# Mutations in a minibinder against NADH dehydrogenase subunit E

The binder covers a largely helical surface of NADH dehydrogenase subunit E from Rhodobacterales, where hydrophobic side chains lie among charged ones. Every binding effect described here is a prediction from computed structures, with nothing measured.

Target sequence: MRLRFLLPLILMASSGSVAAQGALERDPIVRAGFYAIGLADEVRRNCPQISPRLVRAYSYLKSLESYARNAGYSEAEIQALTKNKDAKNALRAEIRADLASRGATPGNASGYCAVGRQEIARGTEAGKLLQEN

Starting binder, 83 residues: DDELEEIIKLIKEMMKQFPDMKDELRALLDLFKKLKKSDGEGSEEKKAIMRMLQHKAWDMMFAFFFGDDDDDDDDDDDDDDDD

Binder helix 1 lies against target L54, V55 and Y58. Helix 3 sets W58 among target A40, D41, R44, P52, A57 and L129, then continues toward target F34 and I37. An aspartate-rich tail follows. Target residues are always labelled as such, and all others are the binder's.

## L10T/D68V

The complex bearing L10T/D68V is predicted to be tighter than the starting one. In helix 1, the smaller T10 keeps target V55 and Y58 but gives up target L54. In the tail, V68 loses a salt bridge to target R92. These lost contacts do not explain the gain. Both mutations carry forward.

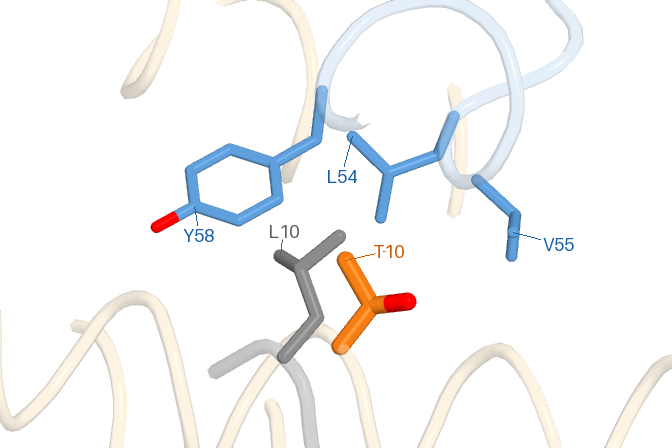
L10T beside target L54, V55 and Y58, with the old side chain gray, the new one orange and target residues blue. Only one of the repeated predictions is pictured each time, with dashes for its possible hydrogen bonds; only those that persist from model to model count as bonds in the text.

## A57S/D73S/D81L

Compared with the best design so far, A57S/D73S/D81L shows no change in predicted affinity. Serine is apparently small enough to sit against target L54 as alanine does, and neither tail position has a steady partner. The mutant is set aside.

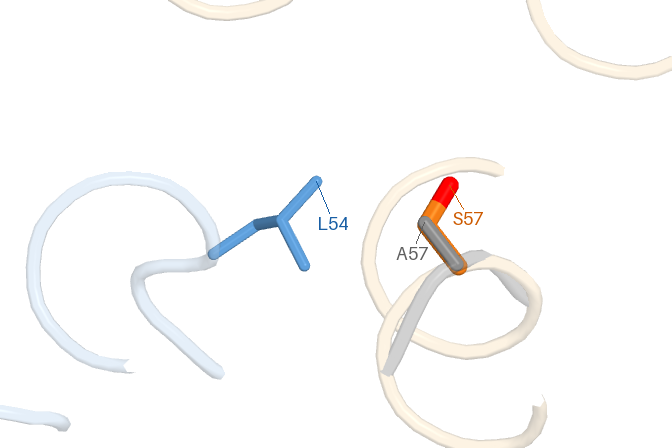
A57S next to target L54.

## H55Q/M61I

H55Q/M61I is expected to impair binding and is dropped. Q55 still hydrogen-bonds to target R44 but loses histidine's packing against target R44 and S51. I61 only grazes target L54 and L61, whereas methionine lies across target A57, Y58 and L61. Either loss in helix 3 could be responsible.

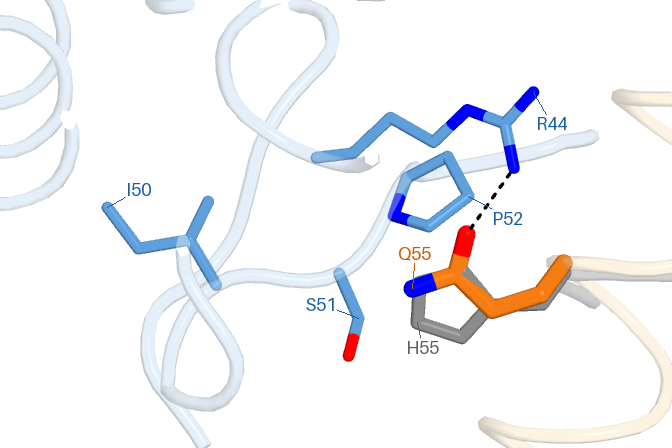
H55Q with target R44, S51 and P52.

## Q17H/F66M

Q17H/F66M leaves predicted affinity level and is not kept. The hydrogen bond from position 17 moves from target Y58 to target E65. At the end of helix 3, M66 retains target F34 but loses target I37 and a backbone hydrogen bond to target R92, suggesting that these contacts are replaceable.

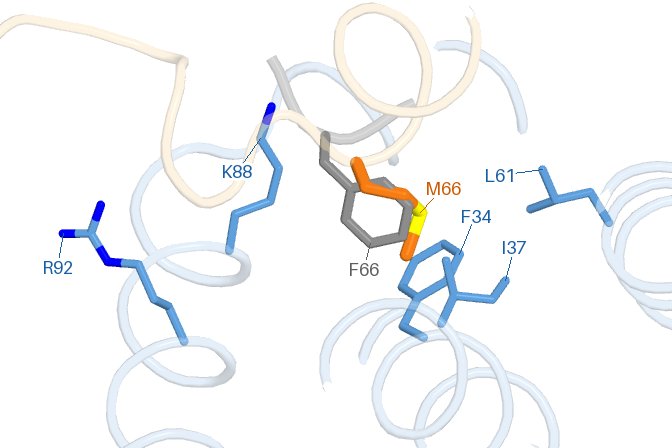
F66M near target F34, I37 and R92.

## Q54R/F62L/D69Y

Set against the best design so far, Q54R/F62L/D69Y is indistinguishable in modelled binding and is left behind. R54 trades a hydrogen bond to the backbone of target L54 for contact with target P52. L62 keeps target D41 but not target I37, and Y69 loses a salt bridge to target R92. New packing by M61 and F65 may compensate.

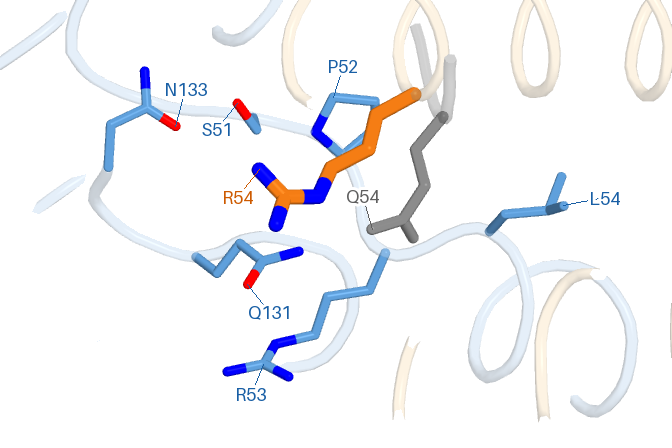
Q54R beside target P52, R53 and L54.

## E13I/M61L/D80S

The predicted hold of E13I/M61L/D80S is neither firmer nor looser, so the design stays as it is. I13 rests on target Y58, which glutamate only brushes, and position 80 remains unengaged. Leucine at 61 preserves methionine's contacts with target A57, Y58 and L61, perhaps because it branches farther from the backbone than isoleucine.

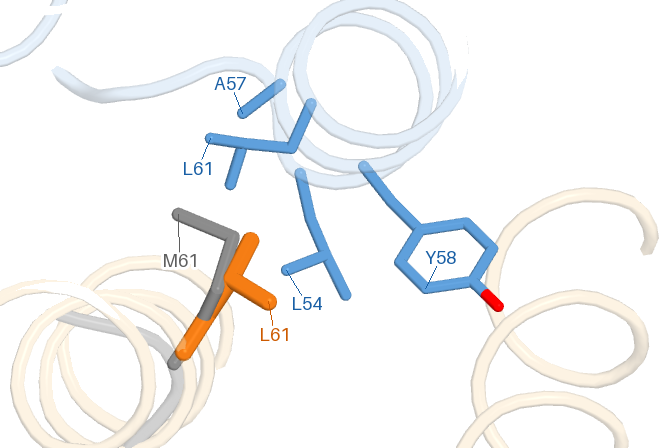
M61L among target A57, Y58 and L61.

## R51Y/F65M

The complex bearing R51Y/F65M is predicted to be about as tight as the best so far, and neither mutation is kept. Y51 adds target Q131 to arginine's contacts with target S51 and N133. M65 reaches target F34 and I37 as well as target L61. Wider contact at these edges brings no evident benefit.

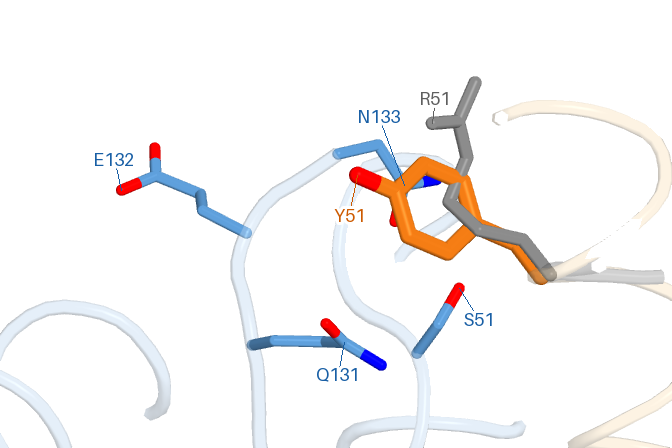
R51Y with target S51, Q131 and N133.

## E6K/F65W/D73V

The binder carrying E6K/F65W/D73V shows no change in computed affinity and is set aside. The bulky W65 extends from target L61 to target F34, E65 and T82. K6 settles against target V55, while position 73 stays free. T10 loses target V55 and W58 loses target I37, possibly offsetting the additions.

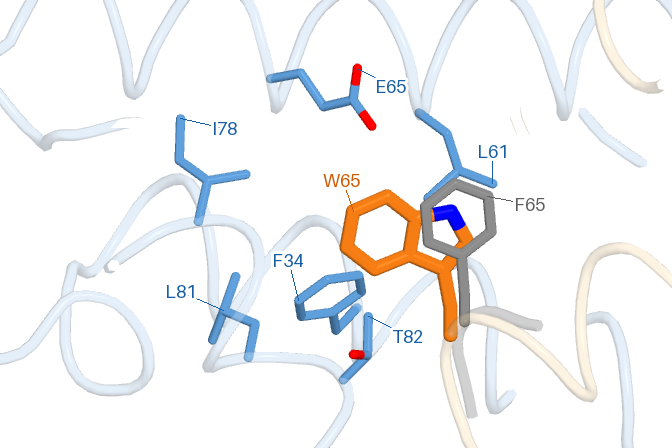
F65W among target F34, L61, E65 and T82.

## E6D/M61Q

E6D/M61Q is predicted to impair binding and is dropped. Position 6 only skims target V55 with either acid. Q61 keeps target Y58 and L61 but loses target A57, and F18 leaves target Y58. The likelier cause is a polar amide on a hydrophobic patch that accepts methionine or leucine, although M61Q is not tested alone.

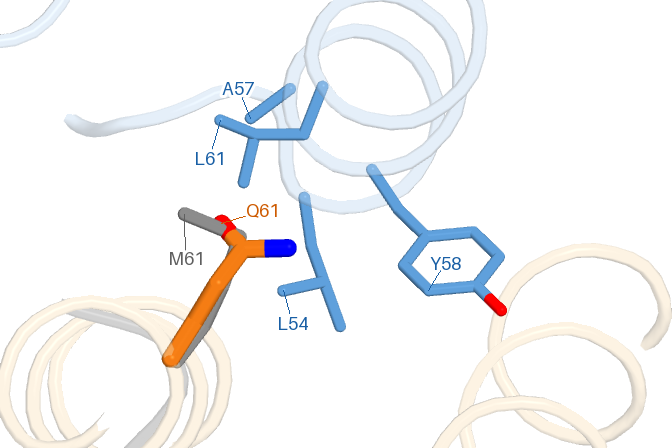
M61Q with target A57, Y58 and L61.

## I7L/F64Q/G67D

I7L/F64Q/G67D brings a predicted gain in affinity. L7 touches both target L54 and V55, where isoleucine reaches only the latter. T10 also picks up target L54, and H55 gains a hydrogen bond to target S51. Q64 and D67 give up glancing contacts with target T82, K88 and R92.

Helix 1 may be better seated, and polar side chains may suit the two disengaged positions, but their contributions cannot be separated. All three mutations join L10T/D68V in the best design so far.

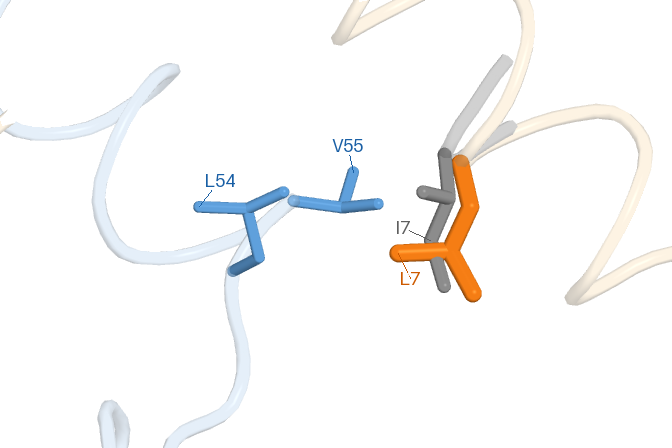
I7L beside target L54 and V55.

## E24L/F66M

Set against this new best, E24L/F66M is indistinguishable in predicted binding and is not adopted. Position 24, in helix 2, has no steady target contact either way. M66 loses a backbone hydrogen bond to target K88, which V68 now touches. Position 66 again appears tolerant of methionine.

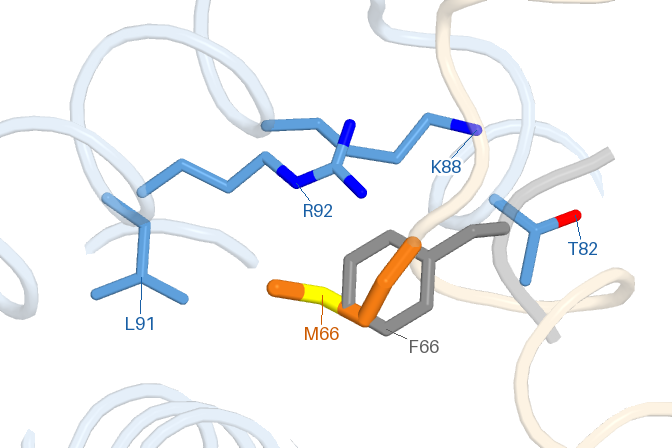
F66M near target K88, L91 and R92.

## M14V/D74E/D77Q

The modelled hold of M14V/D74E/D77Q is looser, and the mutant is discarded. M14 spans target L54 and Y58, but the shorter valine reaches only the tyrosine. T10, Q17 and F18 also lose contacts, though I11 and F62 gain some. Since neither tail position engages the target, disturbed helix 1 packing is the plausible cause.

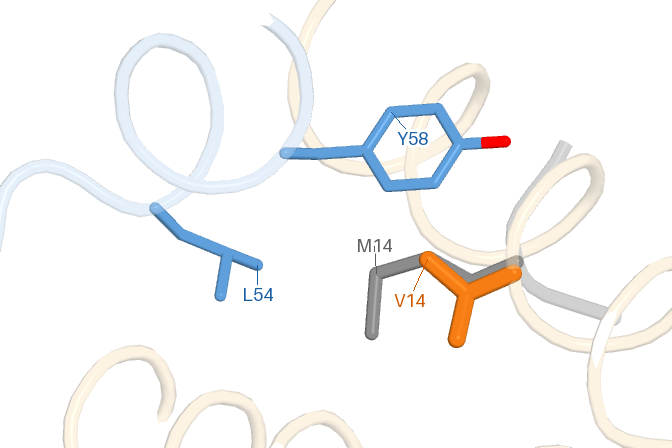
M14V with target L54 and Y58.

## Q17E/D59Y/F65K

The complex bearing Q17E/D59Y/F65K is computed to be no tighter or looser, and is not pursued. E17 turns a hydrogen bond with target K62 into a salt bridge, and K65 leaves target F34 while pairing with target E65. Each also sits near a like charge, and Y59 forfeits the salt bridge to target R44, so gains and costs may cancel.

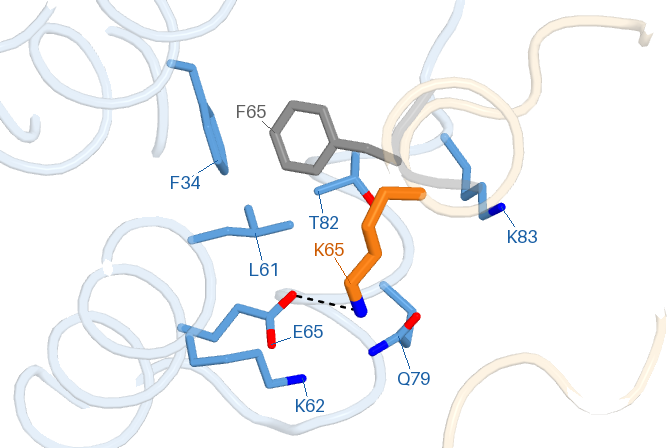
F65K near target L61, K62, E65 and T82.

## W58F/F62M/F66M

Compared with the best design so far, W58F/F62M/F66M shows no change in predicted affinity and is not kept. F58 still sits against target D41, R44, P52 and A57, but loses target I37, A40 and L129 and the hydrogen bond to target D41. M62 retains target I37 and D41, while M66 exchanges target K88 for target F34. A smaller aromatic ring seems sufficient at 58 in this combination.

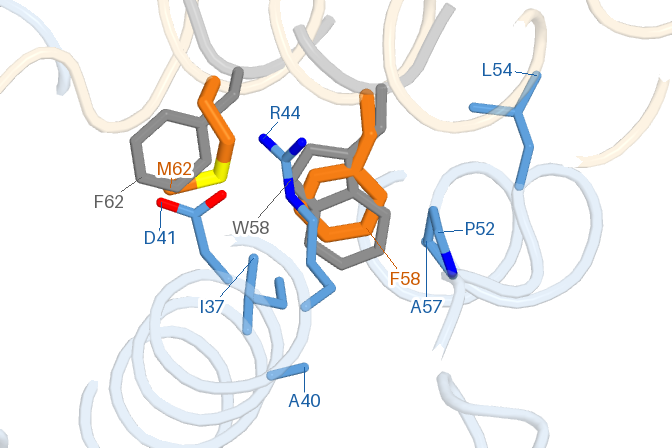
W58F and F62M with target I37, D41, R44, P52 and A57.

## L7K/H55I/D77N

L7K/H55I/D77N is expected to impair binding severely and is dropped. K7 leaves the hydrophobic target L54 and V55. I55 cannot make histidine's hydrogen bonds to target R44 and S51, and scarcely reaches the arginine. Position 77 stays out of contact. The binder shifts on the target, plausibly because both contacting helices lose support at once.

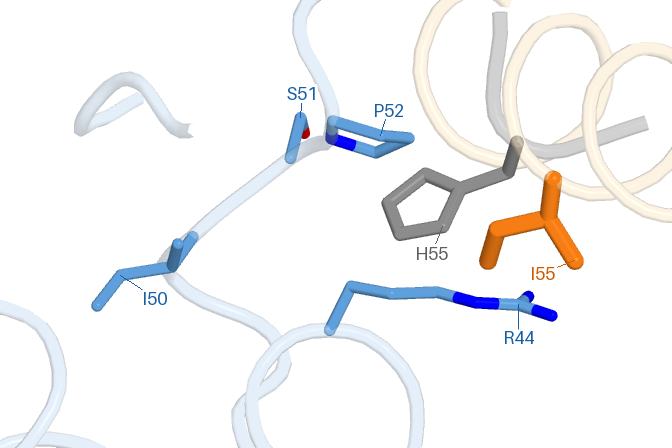
H55I with target R44, S51 and P52.

## E6R/F65Y/D72E

E6R/F65Y/D72E gives parity in predicted affinity and is set aside. R6 draws back from target V55, and position 72 has no steady partner. Y65 keeps target F34 and swaps target L61 for target T82. F62 moves from target D41 onto that leucine, perhaps filling the gap.

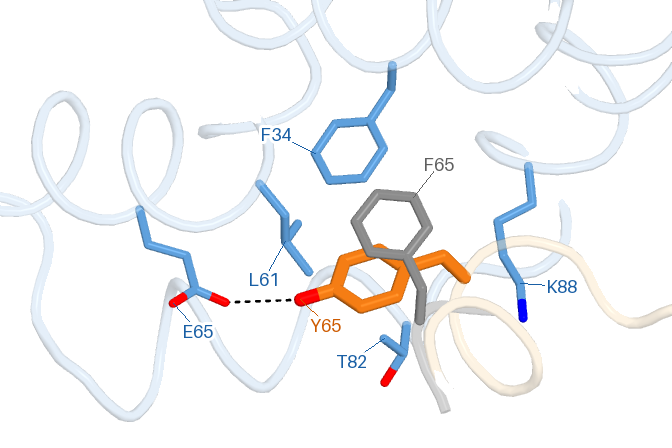
F65Y beside target F34, L61 and T82.

## M60L/F65Y

M60L/F65Y is indistinguishable from the best design so far in computed binding, and is not carried forward. Position 60 makes no steady target contact with either side chain. Y65 again trades target L61 for target T82, with the same adjustment by F62, which suggests that the tyrosine drives this rearrangement.

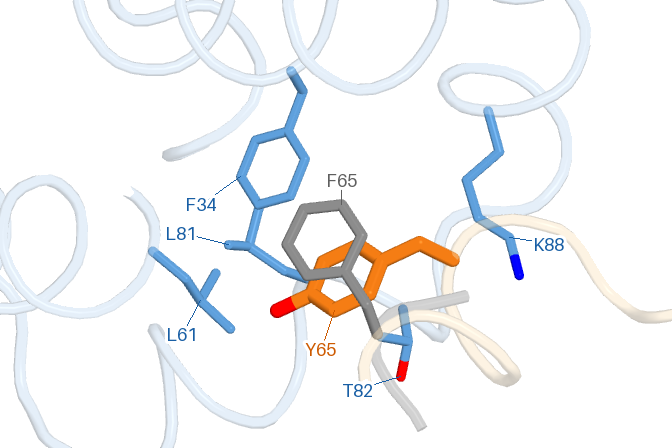
F65Y with target F34, L61, T82 and K88.

## Q17D/F62M

The predicted hold of Q17D/F62M is neither firmer nor looser, leaving the best design unchanged. D17 replaces glutamine's hydrogen bond to target K62 with a salt bridge and also hydrogen-bonds to target Y58. M62 keeps target D41, but both it and W58 lose target I37. As with E17, the new charge pair comes with no net advantage.

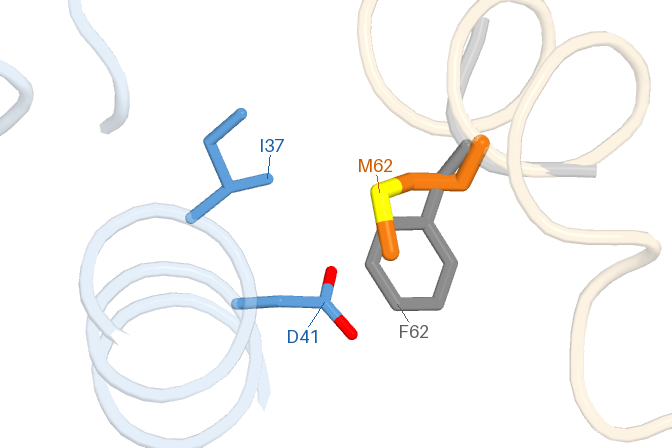
F62M next to target I37 and D41.

## Q54H/W58D

The complex bearing Q54H/W58D is predicted to be far looser, and the mutant is rejected. The binder cannot be placed reliably, so its new contacts are unknown. Aspartate removes the large ring at 58 and would put a negative charge near target D41. That is a plausible cause, though H54 may contribute by disrupting glutamine's hydrogen bond to the backbone of target L54.

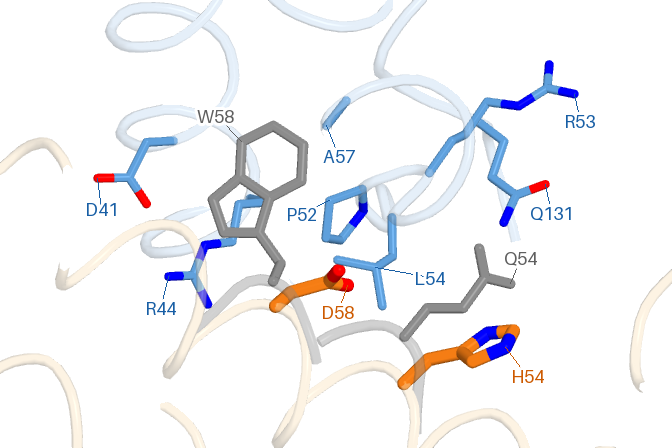
W58D and Q54H with target D41, R44, P52 and L54.

## The final design: I7L/L10T/F64Q/G67D/D68V

The best design overall combines L10T/D68V with I7L/F64Q/G67D. It is predicted to bind far better than the starting binder, and its interface is modelled with confidence.

Final sequence: DDELEELIKTIKEMMKQFPDMKDELRALLDLFKKLKKSDGEGSEEKKAIMRMLQHKAWDMMFAQFFDVDDDDDDDDDDDDDDD

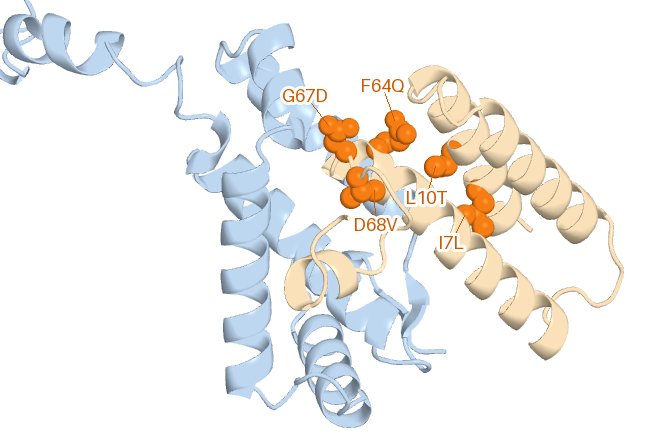
The final complex, with the target pale blue, the binder pale orange and side chains that differ from the start as orange spheres.

## What this target wants from a binder

The predictions favor a helix 1 that covers target L54, V55 and Y58 with leucine at 7, threonine at 10 and a long hydrophobic side chain at 14. On helix 3, they favor histidine at 55 against target R44 and S51, an aromatic ring at 58, and methionine or leucine at 61 across target A57, Y58 and L61. These preferences are inferred, since every mutant changes several residues.

Positions 17, 51, 62, 65 and 66 accept the alternatives tried, and mutants with extra salt bridges to target K62 or E65 show no predicted gain. The retained Q64, D67 and V68 make no steady target contact.

The changes to avoid are those accompanying predicted losses: lysine at 7, valine at 14, glutamine or isoleucine at 55 or 61, and aspartate at 58.